The target is Partner of bursicon, from Gamasina.

Target sequence: MAHSNALVRAAFLIALSTLTWLGVEGNFLNEPFALEQSCRSIQTKIHIGREENDDFGNPLRNCEGTVEVTKCEGTCSSHVQPSLSAPHGFHKECNCCRESQMEPRVVLLDQCYDANGERLMGPLGSMELQLRVPQGCTCLPCSF

Starting nanobody sequence: EVQLVESGGGLVQAGGSLRLSCVASGITISGRPMAWYRQPPGNERDWVATIYGSKTYYADSVKGRFTVSRDNAKNTLYLQMNSLEPEDTATYYCWDDSNNIWGQGTLVTVSS

This is the structural model for those sequences.
């Protein structure tokens, strides 16, 4: 009963090595120029809080909530290369996944507590805030 | 025992003014959120105004026309209502957030 045959194992190893050789060379030669930029807007939830003080600076309430917002997420290409005409002898380009514009969004913090930490009911039990959230995400210069 | 007693309601012509009072007993109103609500005929109670510390808060429908205030020495909450409109017709209630206590209400009728 032959359960492992040297000829079968040799043929299998030769087939694996030829596939590995072709795959490895092909991948290295074809991959160096394909740095993927991946920048997109996603919906996410953030936990935010806000303290409200009276006109004299005394705390009145703290409100918090988990709100759904848009954020920009991903990778963008960057490079540094030698350049005789550039300052300091090199050219730099750095891009960030960031907003193409911002839009206002009204969100609700639905958990408010008084200065003693007790839950507030009624209209003071929640707070509306205006946030600026991304509208559209793309690769743009990081310092812009 | 905590009691809130509203007064000052009545019949008034559109464009007129009224001042409502809410006398509290059994609690000290300074330092706690106190509110006015109103219930139009056949509708639910709607928030009108709140005072908490030095801050005042108003529903959009009354902002600029109504003013909430209090006199801590008299333990009394006030609602000054100016430029009254027929849509302001309602029973007005004083409310204590901390104890969830309501007054019996005072009727305001604004005729056109």
């Amino acid at each position: 009963m032959a359960h492992s045959n040297a000829l079968v194992r040799a043929a299998f190893l030769i087939a694996l090595s030829t596939l590995t050789w072709l795959g490895v060379e092909g991948n290295f030669l074809n991959e160096p120029f394909a740095l993927e930029q991946s920048c997109r807007s996603i919906q996410t939830k953030i936990h935010i809080g806000r303290e409200e003080n009276d006109d004299f600076g005394n705390p009145l309430r703290n409100c918090e909530g988990t709100v759904e917002v848009t954020k920009c997420e991903g990778t963008c290409s960057s490079h540094v290369q030698p350049s005789l005409s550039a300052p300091h002898g090199f050219h730099k380009e750095c891009n960030c996944c960031r907003e193409s514009q911002m839009e206002p969004r009204v969100v609700l913090l639905d958990q408010c507590y008084d200065a003693n930490g007790e839950r507030l009911m009624g209209p003071l039990g929640s707070m509306e805030l205006q946030l600026r959230v991304p509208q559209g995400c793309t690769c743009l210069p990081c310092s812009f | 025992e905590v009691q809130l007693v509203e007064s000052g309601g009545g019949l008034v012509q559109a464009g007129g003014s009224l001042r409502l009072s809410c006398v509290a007993s059994g609690i000290t109103i300074s330092g706690r959120p106190m509110a006015w609500y109103r219930q139009p005929p056949g509708n639910e109670r709607d928030w009108v105004a709140t005072i908490y510390g030095s801050k005042t808060y108003y529903a959009d429908s009354v902002k600029g026309r109504f003013t909430v205030s209090r006199d801590n020495a008299k333990n009394t909450l006030y609602l000054q209502m100016n430029s009254l409109e027929p849509e302001d017709t309602a029973t007005y209630y004083c409310w204590d957030d901390s104890n969830n206590i309501w007054g019996q209400g005072t009727l305001v009728t604004v005729s056109s």

All structures and outcomes are computed, reflecting predicted interface quality without support from experiment.

The first round puts aspartate in place of Asn100 in the binder's CDR3, and the predicted effect on binding is neutral. Neither version can be placed reliably on the target, so there are no contacts to interpret. The starting sequence remains the working design, which changes only when a variant improves on it.

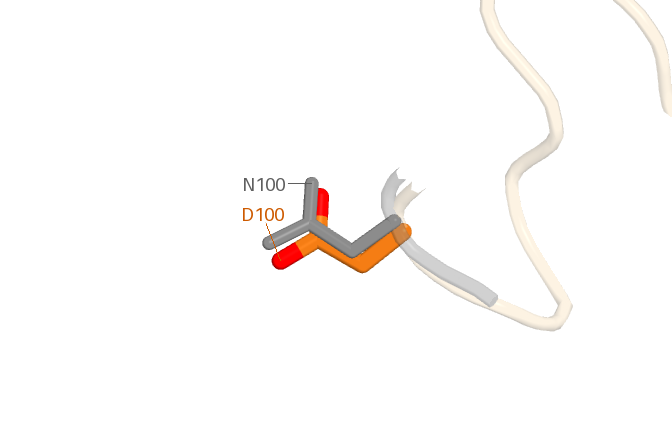
Aspartate (orange) in place of Asn100 (gray), with no target residue (blue in other views) close enough to draw. Only one of the repeated predictions is pictured each time, with dashes for its possible hydrogen bonds; the discussion ignores those that don't recur across predictions.

With asparagine in place of Asp97, also in CDR3, the variant is predicted to bind about as well as the working design. Removing this charge leaves the binding orientation unresolved.

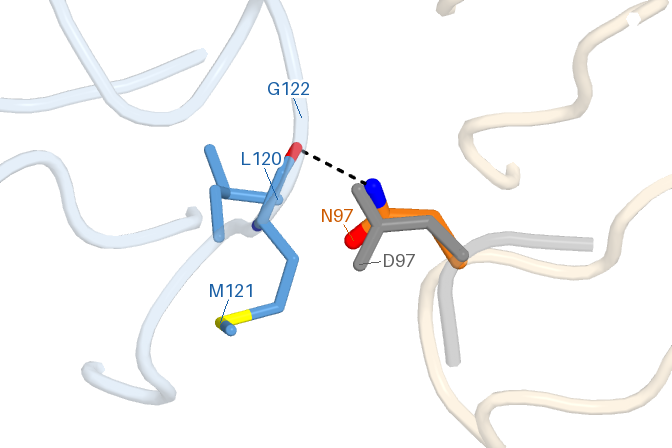
Asparagine in place of Asp97, near target Leu120, Met121 and Gly122.

Against the working design, alanine in place of Thr50 in CDR2 likely wins on predicted binding. A defined complex emerges, with Ala50 resting against the target's helical Pro123 and Leu124. A methyl group plausibly suits this nonpolar surface better than the larger, hydroxyl-bearing threonine. Ala50 is carried forward.

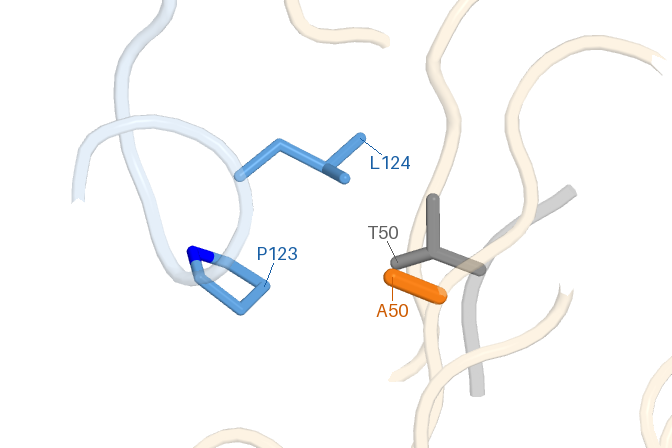
Alanine in place of Thr50, near target Pro123 and Leu124.

Leucine in place of Asn99 in CDR3 makes predicted binding weaker. The asparagine has no consistent partner on the target, yet the variant loses its defined placement, so the contacts do not explain the result.

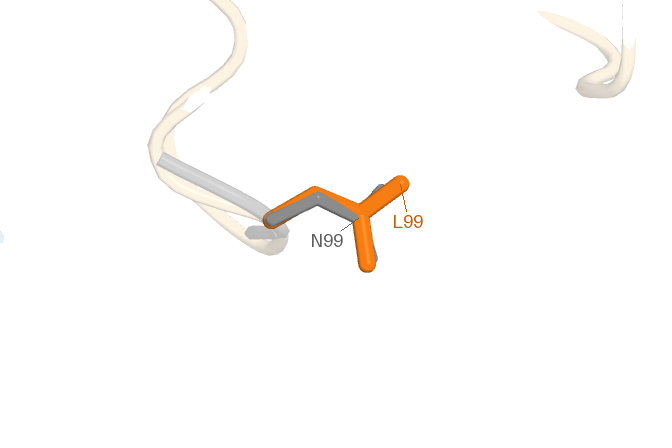
Leucine in place of Asn99, overlaid on the earlier pose, with no target residue nearby.

According to the model, threonine in place of Ser54 in CDR2 likely diminishes binding. The serine hydrogen-bonds to target Asp55. Threonine keeps a hydroxyl, but the variant has no reliable placement, perhaps because the loop accommodates a branched residue poorly.

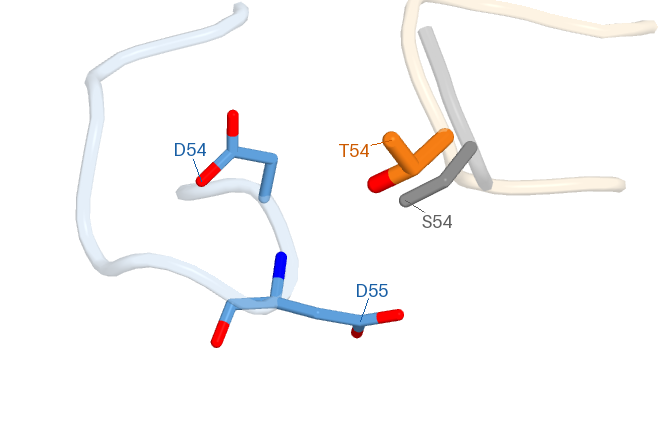
Threonine in place of Ser54, overlaid on the earlier pose near target Asp54 and Asp55.

The predicted effect of aspartate in place of Tyr57 in CDR2 is strongly detrimental. The tyrosine hydrogen-bonds to target Glu52 and lies against both it and Leu124, whereas the variant's orientation is uncertain. Aspartate removes the ring and would bring a negative charge toward the glutamate.

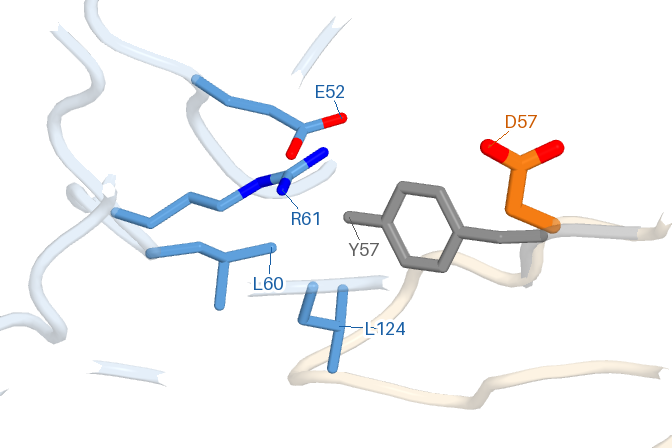
Aspartate in place of Tyr57, overlaid on the earlier pose near target Glu52 and Leu124.

With alanine in place of Ser54, the variant is expected to bind more weakly than the working design. Alanine cannot make the side-chain hydrogen bond to target Asp55, and no clear complex is found. Together with threonine, this suggests that neither small size nor a hydroxyl is sufficient alone.

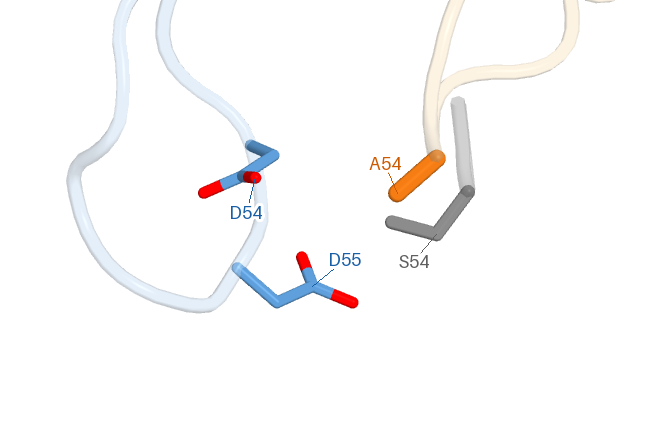
Alanine in place of Ser54, overlaid on the earlier pose near target Asp54 and Asp55.

Against the working design, valine in place of Pro33 in CDR1 likely ties on predicted binding. Its packing shifts from target Leu120 to Leu124, and binder Tyr52 and Asp97 gain hydrogen bonds to the target backbone at Ala115 and Gly122, respectively. Meanwhile binder Ser54 loses its bond to target Asp55, and binder Trp95 and Asp97 stop packing against target Met121. Gains and losses appear to cancel, and proline stays.

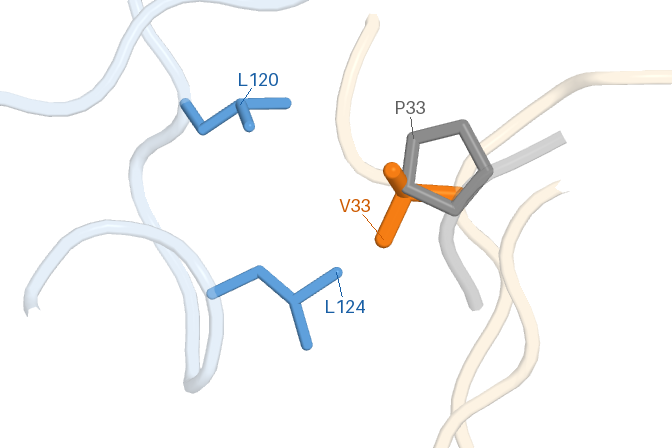
Valine in place of Pro33, near target Leu120 and Leu124.

Histidine in place of Ser54, together with arginine in place of Tyr57, makes predicted binding much weaker. Both side chains that hydrogen-bond to target Asp55 and Glu52 are exchanged, and the complex becomes ill-defined. Positive charge near these acids evidently does not compensate, although neither replacement can be blamed separately.

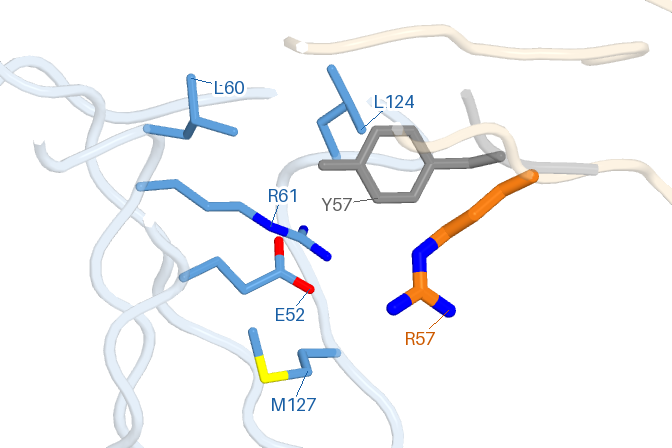
Arginine in place of Tyr57, near target Glu52, Arg61 and Leu124.

The model suggests that valine in place of Asp97 likely leaves binding unchanged. Aspartate lies against target Leu120 and Met121 and hydrogen-bonds to the Met121 backbone, while valine keeps only the methionine packing. The aspartate's extra contacts thus seem to offer little net benefit. Valine is not adopted.

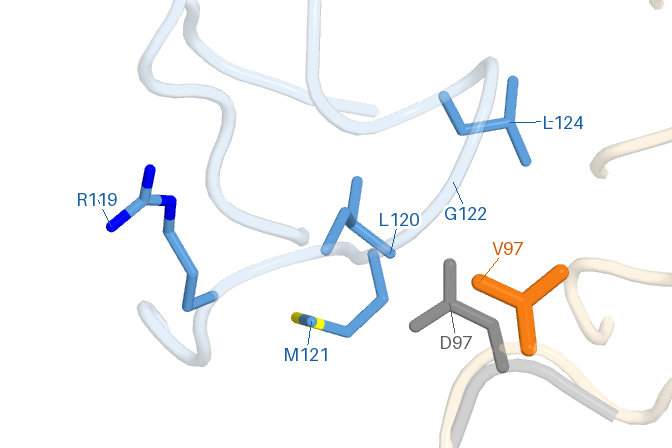
Valine in place of Asp97, near target Leu120 and Met121.

The computed effect of arginine in place of Gly53 in CDR2 is neutral. Where glycine only grazes target Leu60, arginine packs against it and hydrogen-bonds to the backbone of target Pro59. Binder Ser54, however, loses its bond to target Asp55, which may offset part of the gain. Glycine stays.

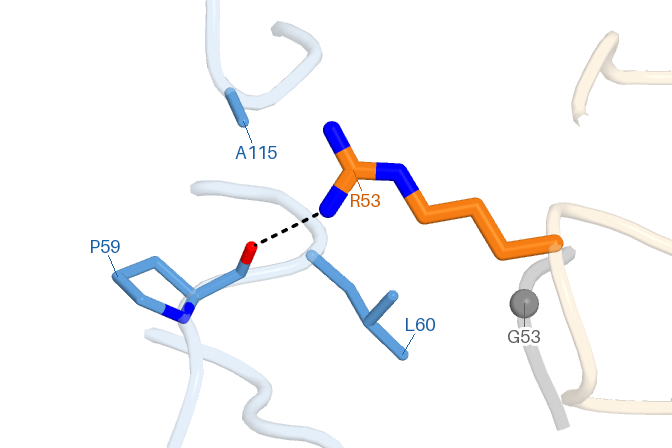
Arginine in place of Gly53, near target Pro59, Leu60 and Ala115.

With glutamine in place of Tyr57, the variant is predicted to bind far more weakly than the working design. Glutamine could in principle hydrogen-bond to target Glu52, yet no dependable complex results. Since an uncharged substitute also fares badly, the ring's reach and its packing against target Leu124 probably matter.

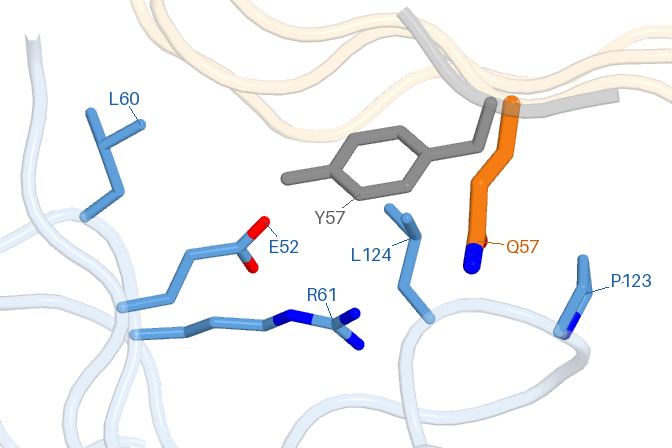
Glutamine in place of Tyr57, near target Glu52 and Leu124.

Arginine in place of Ser98, combined with aspartate in place of Asn100, likely beats the working design on predicted binding. Neither original CDR3 residue contacts the target consistently. Arg98 now forms a salt bridge with target Asp114, while Asp100 has no regular partner. The charge pair is a plausible cause, but this round cannot separate the replacements. Binder Ser54 also loses its bond to target Asp55, so that bond appears dispensable here. Both replacements are carried forward.

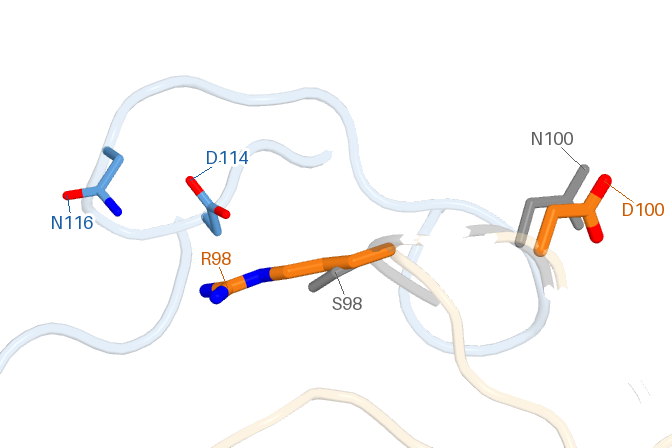
Arginine in place of Ser98 and aspartate in place of Asn100, with target Asp114 and Asn116.

Proline in place of Ser54 weakens predicted binding. Serine at this stage only brushes target Asp54 and Asp55, whereas proline packs against Asp54. The contacts do not account for the decline, though proline's constrained backbone may suit the loop poorly.

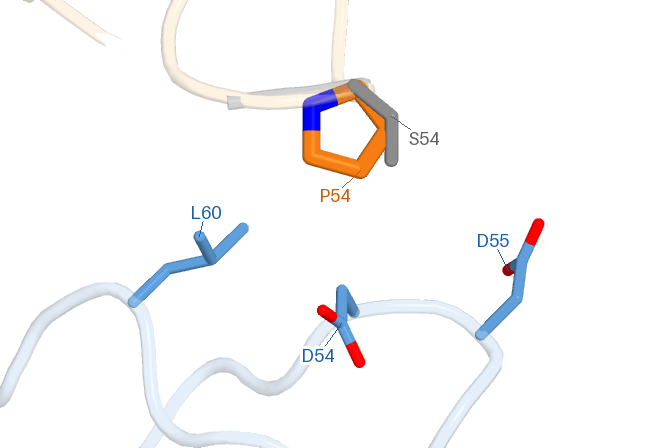
Proline in place of Ser54, near target Asp54, Asp55 and Leu60.

In the model, aspartate in place of Tyr57 with phenylalanine in place of Trp95 likely diminishes binding greatly. Tyr57 engages target Glu52 and Leu124, and Trp95 in CDR3 covers target Met121 and Gly122, but the variant cannot be positioned with confidence. Aspartate at 57 is already very costly alone, so little can be inferred about phenylalanine.

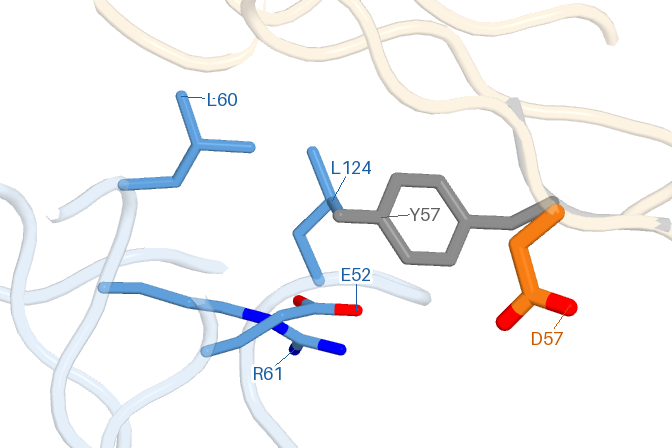
Aspartate in place of Tyr57, overlaid on the earlier pose near target Glu52, Arg61 and Leu124.

The predicted effect of tyrosine in place of Asp97 is strongly detrimental. The aspartate's contacts with target Leu120 and Met121 give way to an unresolved complex. Since valine is tolerated without the backbone hydrogen bond, the ring's bulk is the likelier cause.

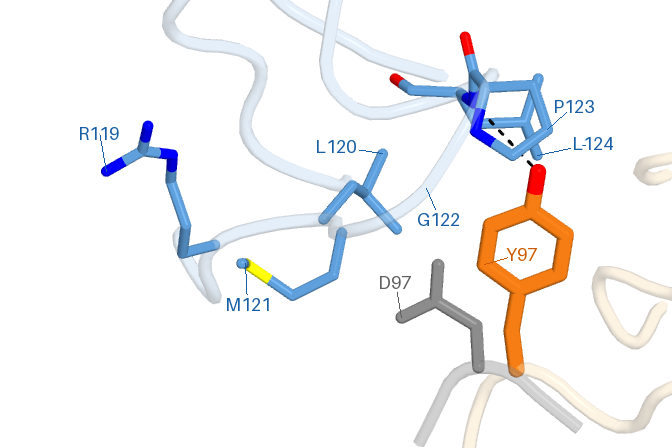
Tyrosine in place of Asp97, near target Arg119 through Leu124.

With glycine in place of Asp97, the variant is predicted to bind far more tightly than the working design. Glycine gives up the aspartate's packing and hydrogen bond and scarcely reaches target Met121. Elsewhere, binder Tyr52 gains packing against target Leu120, and binder Ser54 bonds to both the side chain and backbone of target Asp55. Removing the side chain, or freeing the backbone, may let CDR2 settle more closely. Gly97 is carried forward.

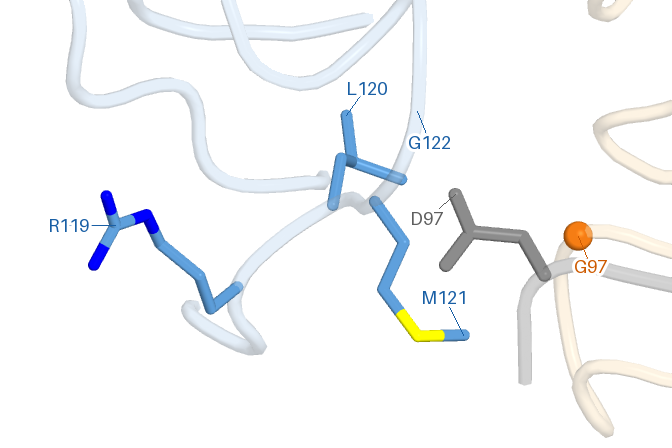
Glycine in place of Asp97, near target Arg119 through Gly122.

Against the working design, isoleucine in place of Gly97 likely loses heavily on predicted binding. Unlike glycine, isoleucine packs against target Met121, Pro123 and Leu124, but binder Asp100 loses the contact it now has with Met121. The added bulk may disturb the surrounding fit, so more local contact need not mean a better interface. Glycine stays.

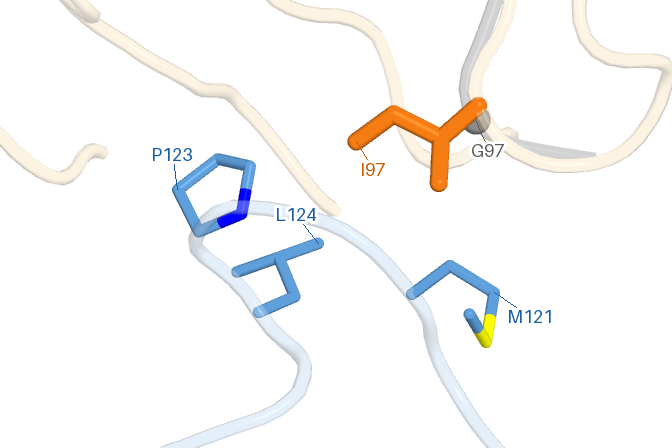
Isoleucine in place of Gly97, near target Met121, Pro123 and Leu124.

The best design overall carries Ala50, Gly97, Arg98 and Asp100. It is predicted to bind far better than the starting nanobody, with moderate confidence in the modelled interface.

Final sequence: EVQLVESGGGLVQAGGSLRLSCVASGITISGRPMAWYRQPPGNERDWVAAIYGSKTYYADSVKGRFTVSRDNAKNTLYLQMNSLEPEDTATYYCWDGRNDIWGQGTLVTVSS

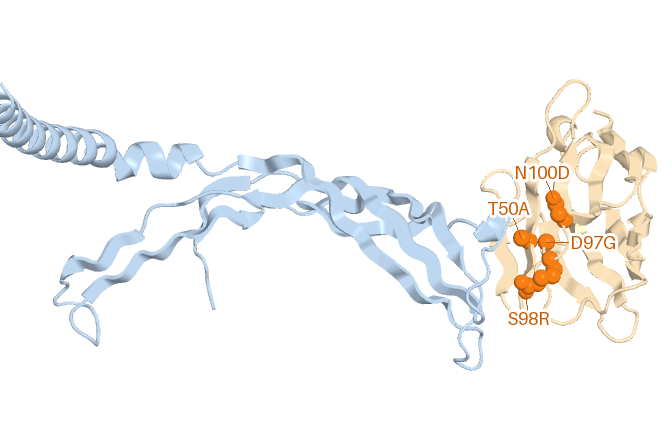
The final complex, with the target pale blue, the binder pale orange and side chains that differ from the start as orange spheres.

The predictions favor a binder that covers the target's nonpolar stretch from Leu120 to Leu124 with aromatic and small side chains. Binder Tyr37, Trp47, Ala50 and Trp95 gather around target Pro123, while binder Pro33 and Tyr52 meet target Leu120 and binder Asp100 rests against target Met121. Tyr52 also hydrogen-bonds to the backbone of target Leu60. Here the evidence from single replacements favors alanine at 50 and especially glycine at 97, whereas the roles of these aromatic residues are inferred from contacts.

Around that stretch, the predictions favor partners for the target's acids: tyrosine at binder position 57 for Glu52, serine at 54 and lysine at 55 for Asp55, and arginine at 98, tested only alongside Asp100, for Asp114. They disfavor losing the ring at 57, exchanging the serine at 54, placing leucine at 99, and filling position 97 with a side chain as large as isoleucine or tyrosine.